Nanobody variants modelled against human RIN2

A lone tryptophan, followed along its strand by two glutamines, marked the site examined on human Ras and Rab interactor 2 (RIN2). The binder was a nanobody (VHH). All structures were computed, and every verdict on binding came from a predicted score for the interface rather than from a measurement.

Target sequence: FQNYLRVAFQEVNSGCTGKTLLVRPYITTEDVCQICAEKFKVGDPEEYSLFLFVDETWQQLAEDTYPQKIKAELHSRPQPHIFHFVYKRIKN

Starting nanobody: QLQLQESGPGLVKPSETLSLTCTVSGGSISSRTYYWGWIRQPPGKGLEWIGHIYWNGTTNYNPSLKDRVTISVDTSKNQFSLKLSSVTAADTAVYYCARHYGVVYGQIPEFDYRGQGTLVTVSS

Predicted structure:
């Protein structure tokens, strides 16, 4: 099972950067957000969340969802999907 | 046991706004696990996902409807609502509110609880 999760960090007035996180297969979205707050050095982590961008739409991931499971489900679909996990501000 | 009940007018005039409320009982709408969504089924057609809302107010809408849709939540009343503006006869459908877990992939999500549905007819 995959031990890596690619997460982009998006900030309003700066570009988008990304990091590949070493994660457990059953890591929750809440745990990913905690790791992202530390790795991207945000001072106000409660204003951020993990989002999925797929099919030109944004979707905030609920805290006890599993990004690795979501990734596996997207990869298993008959058609290729371009998707990104993005750590960004909730209201932006 | 969790129950969802739709309420609102069954008849809406063209160009006006369709407005429905879903009342949740037997559980809290402030869940950090679930999304609260609206789906509809036009006569003789399949189900169409309209959108959903998360407890903190963030929304995700069907791109084909997003310019006309507002979903909101009132946690003090344990309710969430749908407003669909500028309706036409094509918006005639049975509307359901529903709870779901998991990500929407452009397909109708899997629901674990759904209301009984309410018919809304758009007619002069």

Residues were numbered sequentially along each chain, not by an antibody scheme. All mutations were in the nanobody, and each mutant was built on and compared with the best design up to that point, called the template.

(1) Asn56Leu/Val103Phe placed a hydrophobic residue in CDR2 and enlarged one in CDR3. The starting design had no reliable binding pose, so neither original residue had assignable contacts. The mutant was inferior by the score and was set aside. It too lacked a dependable pose, leaving no structural explanation and no way to separate the two mutations.

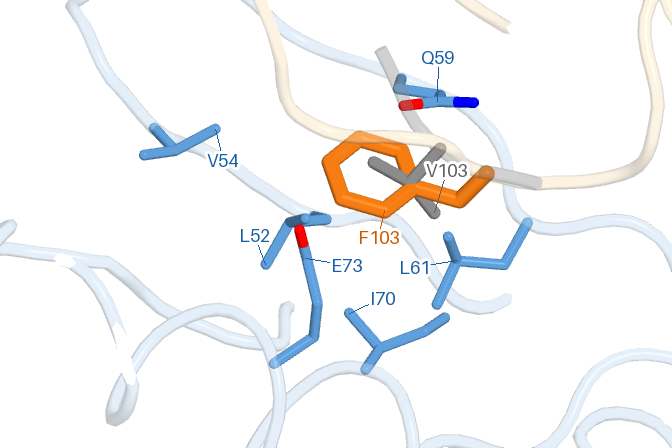
Val103Phe, with the old side chain in gray, the new one in orange, and target residues including Leu52, Gln59 and Ile70 in blue. Each close-up shows one of several predicted models, with close polar atoms joined by dashes; some don't hold up in repeat predictions, and the text doesn't count them.

(2) Val103Ala/Tyr105Val shortened two CDR3 side chains of the starting design, whose partners were likewise undefined. By the score, this pair was inferior, and the template stayed as it was. The placement of the nanobody remained uncertain, so contacts could not account for the result.

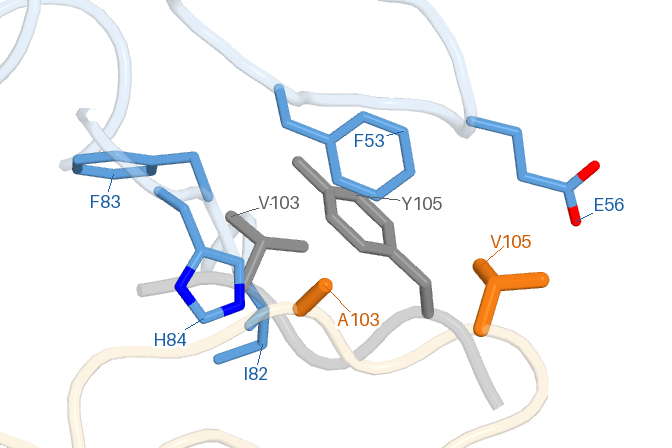
Val103Ala/Tyr105Val near target Phe53, Glu56 and Phe83, with the old binder superimposed on the new pose.

(3) Asn56Ile/Asn60Ser replaced two CDR2 asparagines, again without established contacts, by a branched hydrocarbon and a small hydroxyl side chain. The mutant proved superior by the score and became the template. A credible pose emerged, in which binder Ile56 rested against target Ile90 and binder Ser60 hydrogen-bonded to the backbone of target Trp58. CDR2 may thus have gained a hold along the target strand, although this comparison alone could not credit either mutation.

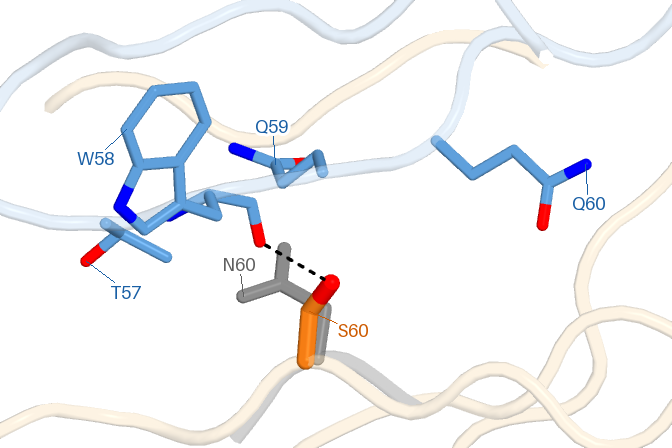
Asn60Ser beside target Thr57, Trp58, Gln59 and Gln60.

(4) Val103Ser made a CDR3 residue smaller and polar where it had lain against target Leu52 and Gln59. The result was far inferior by the score, and valine was retained. The nanobody could no longer be placed with confidence. Valine probably supplied nonpolar cover for target Leu52 that serine could not, while a buried hydroxyl would have been costly to strip of water.

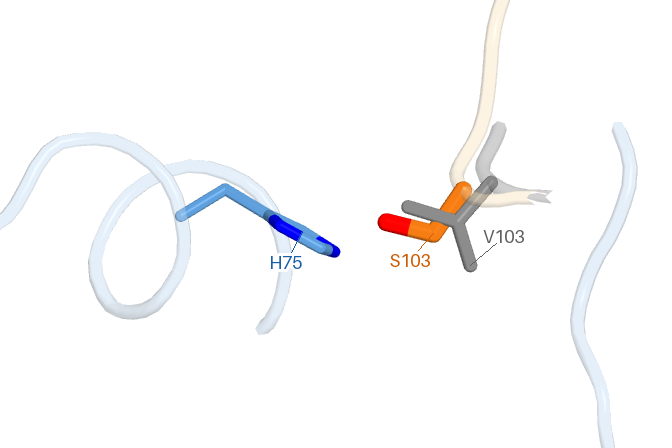
Val103Ser and target His75, with the old binder overlaid on the new pose.

(5) Ile56Ser put a small polar residue in place of the side chain that touched target Ile90. The score was essentially unchanged, as was the choice of template. Binder Ser56 hydrogen-bonded to target Gln60 instead. Among other shifts, the backbone of binder Gly57 bonded to target Asn92, and binder Arg32 lost its backbone hydrogen bond to target Asp64. The polar gains apparently about balanced the losses.

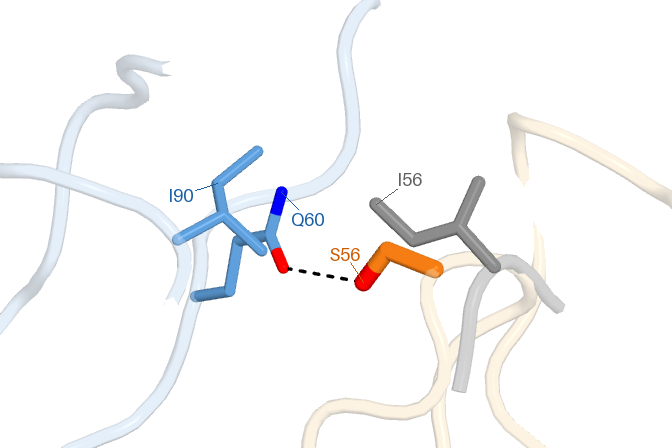
Ile56Ser with target Gln60 and Ile90.

(6) Ile56Asn restored the starting residue at the position facing target Ile90, leaving Asn60Ser as the only difference from the starting design. This mutant scored about level with the template and was not adopted. Binder Asn56 formed a hydrogen bond to target Gln60, and the backbone bond between binder Arg32 and target Asp64 again disappeared. Because the reversion made little difference, the gain in mutant 3 could be attributed mainly to Asn60Ser.

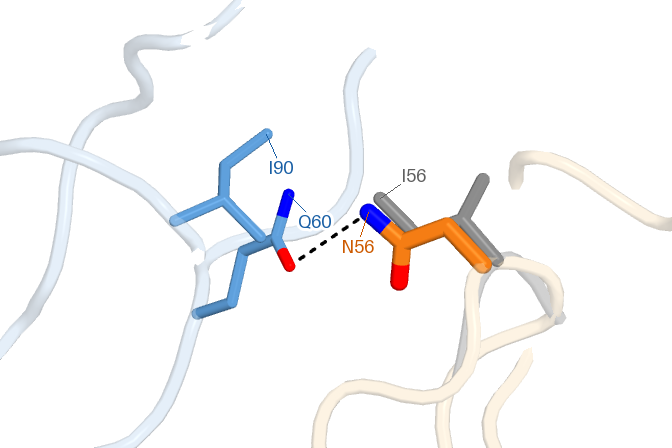
Ile56Asn alongside target Gln60 and Ile90.

(7) Ile56Thr kept the branching of the residue next to target Ile90, but shortened it and added a hydroxyl. The score rated it superior, and it was carried forward. Binder Thr56 hydrogen-bonded to target Gln60 while packing against both Gln60 and Ile90. Threonine seemed to combine the nonpolar contact of isoleucine with the polar contact of serine or asparagine. That may have outweighed the loss of the same Arg32 backbone bond and of the contact between binder Tyr105 and target Val54.

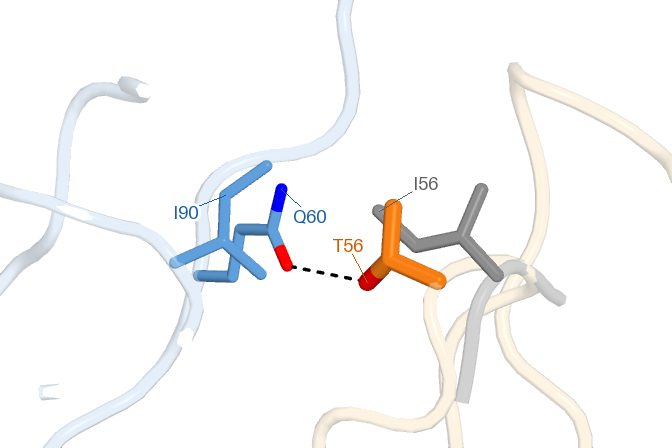
Ile56Thr shown with target Gln60 and Ile90.

(8) Ser60Ala removed the hydroxyl from a residue that had bonded to the backbone of target Trp58 and leaned on Gln59. Neither superior nor inferior by the score, the mutant did not displace the template. Binder Ala60 only grazed target Thr57, Trp58 and Gln59. Binder Val104 gained packing with target Glu73, Leu74 and Arg77, while some packing elsewhere lapsed. The serine hydrogen bond therefore appeared dispensable, or at least replaceable.

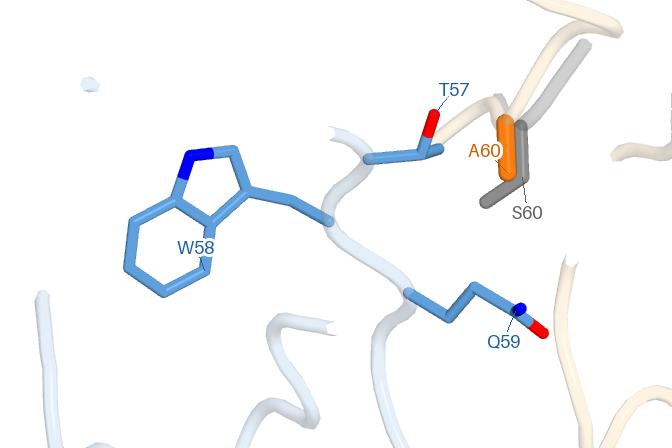
Ser60Ala next to target Thr57, Trp58 and Gln59.

(9) Ser60Val exchanged the same serine, with its contacts to target Trp58 and Gln59, for a branched nonpolar residue. The score hardly moved, and serine stayed. Binder Val60 sat against target Gln59, while binder Arg32 traded a salt bridge with target Glu63 for one with Glu30. Packing may have been an adequate substitute for the hydrogen bond.

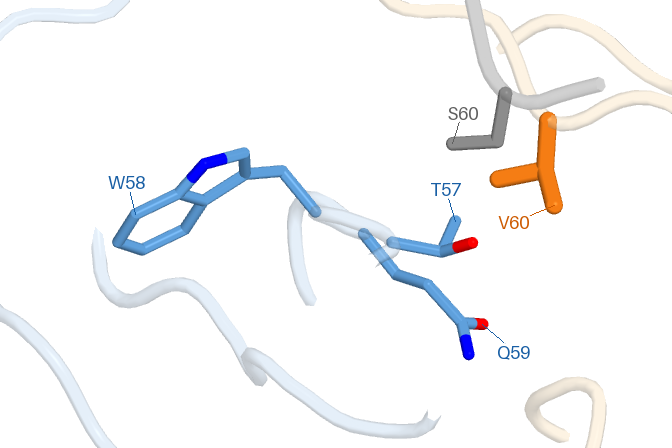
Ser60Val with target Thr57, Trp58 and Gln59.

(10) Ser60Ile brought still more bulk to the position that had bonded to the target Trp58 backbone. Mutant and template were comparable by the score, so the template was kept. Binder Ile60 contacted target Thr57 and Gln59. Binder Arg32 gained salt bridges to target Glu30 and Asp64, whereas binder Thr33 lost its hold on Asp64. Since alanine, valine and isoleucine were all tolerated, neither size nor hydrogen bonding alone explained the advantage of serine over asparagine. The amide may simply have fitted poorly against this strand.

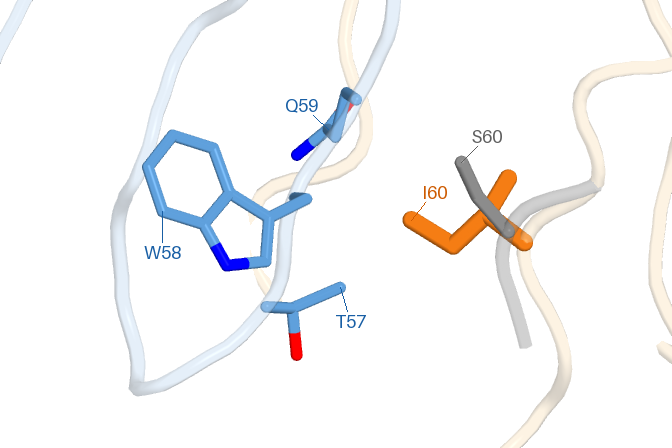
Ser60Ile beside target Thr57, Trp58 and Gln59.

(11) Tyr105Arg introduced a flexible, positive side chain into CDR3. The tyrosine had packed against target Ile70, Glu73 and Leu74, hydrogen-bonded to Glu73, and bonded through its backbone to Arg77. This mutant was superior by the score and served as the next template. Binder Arg105 touched target Leu74 but lay near the similarly charged target Arg77, so its own contacts did not explain the gain. Elsewhere, binder Tyr35 acquired a hydrogen bond and packing with target Gln59, and binder Arg32 recovered its backbone bond to target Asp64, although binder Thr33 and Tyr101 lost contacts. The benefit may have come from a reseating of the nanobody.

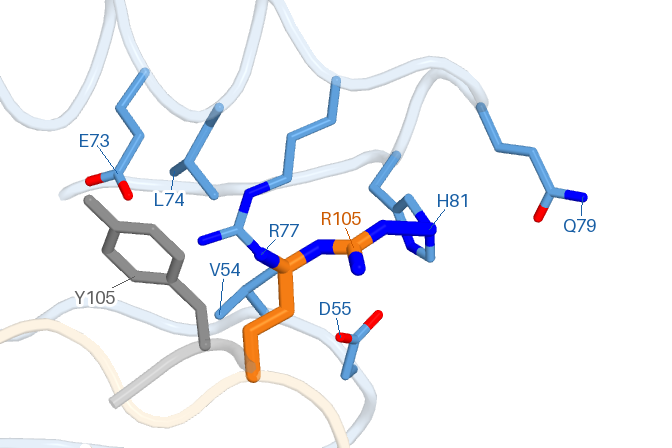
Tyr105Arg among target residues including Val54, Glu73, Leu74 and Arg77.

(12) Ser60Asn/Arg105Trp altered both the serine bonded to the target Trp58 backbone and the arginine beside target Leu74 and Arg77. The combination was inferior by the score and was dropped. Binder Trp105 spread across target Leu52, Val54, Leu74 and Arg77, but binder Asn60 scarcely reached target Trp58 and Gln59. Binder Arg32 lost its salt bridge to target Glu63, and binder Tyr35 its packing with target Gln59. A penalty from asparagine would have agreed with mutants 3 and 6, but the effect of tryptophan was not isolated.

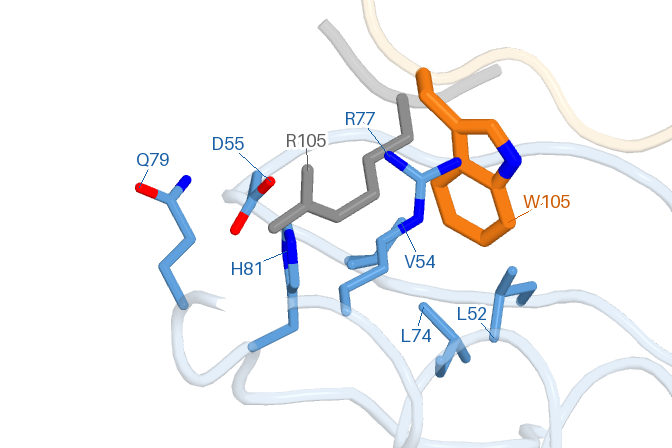
Arg105Trp with target residues including Leu52, Val54, Leu74 and Arg77.

(13) Thr33Leu enlarged a CDR1 residue that had made only glancing contact with target Ala62, Asp64 and Thr65. By the score it was inferior by a wide margin, and threonine was kept. No trustworthy pose remained. Leucine may have crowded this polar target loop or disturbed neighbouring binder Arg32, but the sparse original contacts did not establish a cause.

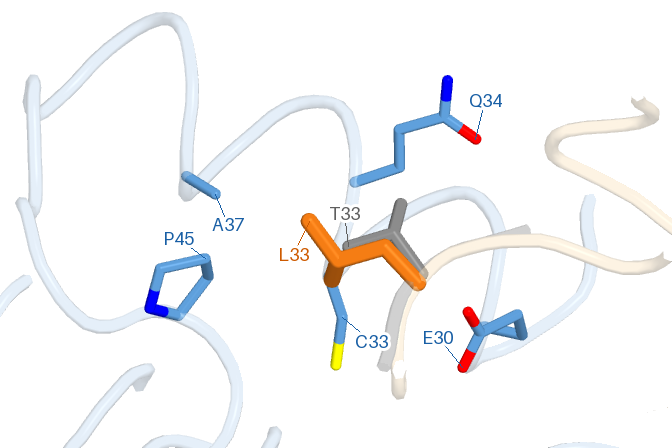
Thr33Leu near target Glu30, Cys33 and Gln34, with the old binder superimposed on the new pose.

(14) Thr56Tyr substituted a phenolic ring for the side chain that bonded to target Gln60 and touched Ile90. The mutant came out markedly inferior by the score, leaving the template in place. Its binding mode could not be assigned reliably. As isoleucine, serine, asparagine and threonine had all been accommodated, the ring was probably too large for the space by these target residues.

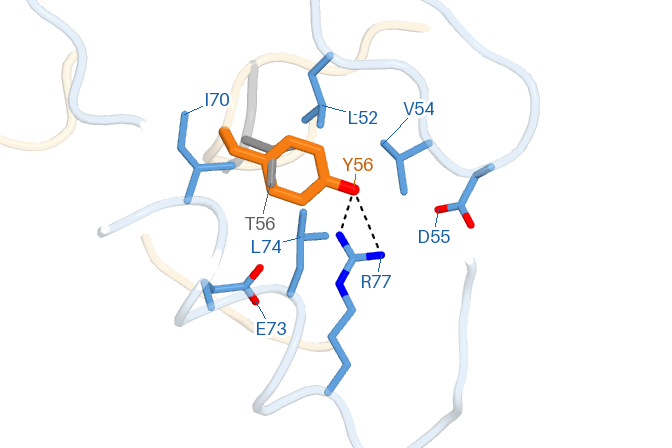
Thr56Tyr near target Leu52, Ile70 and Leu74, with the old binder overlaid on the new pose.

The best design overall was mutant 11, which carried Asn56Thr/Asn60Ser/Tyr105Arg. It was far superior to the starting nanobody by the score, and its interface was predicted with moderate confidence.

Final nanobody: QLQLQESGPGLVKPSETLSLTCTVSGGSISSRTYYWGWIRQPPGKGLEWIGHIYWTGTTSYNPSLKDRVTISVDTSKNQFSLKLSSVTAADTAVYYCARHYGVVRGQIPEFDYRGQGTLVTVSS

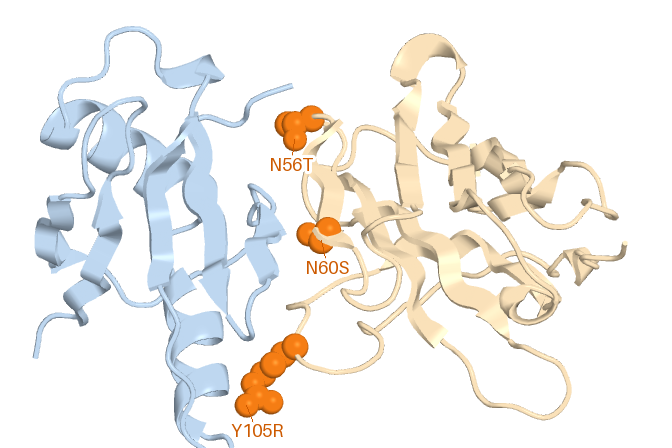
The whole final complex, with the target in pale blue, the binder in pale orange, and the Asn56Thr/Asn60Ser/Tyr105Arg side chains as orange spheres.

The predictions favored a binder that met the target's glutamine-bearing strand with hydrogen bonds and its acidic patch with positive charge. Target Gln59 was held by binder Tyr35, His52 and the backbones of Gly102 and Val104, and target Gln60 by binder Tyr54, Thr56 and Thr58. Binder Arg32 formed salt bridges with target Glu30, Glu63 and Asp64, while binder Tyr54 and Trp55 also bonded to Glu63. Apart from Thr56, these roles rested on the modelled structure and were not probed by mutation.

Among the binder positions varied, the predictions favored threonine at 56, compact and able to reach both target Gln60 and Ile90, and serine or an aliphatic residue at 60. They also favored nonpolar valine at 103, against target Leu52 and Ile70, threonine at 33, and arginine over tyrosine at 105, possibly for indirect reasons. They disfavored asparagine at 60 and, most strongly, leucine at 33, tyrosine at 56 and serine at 103.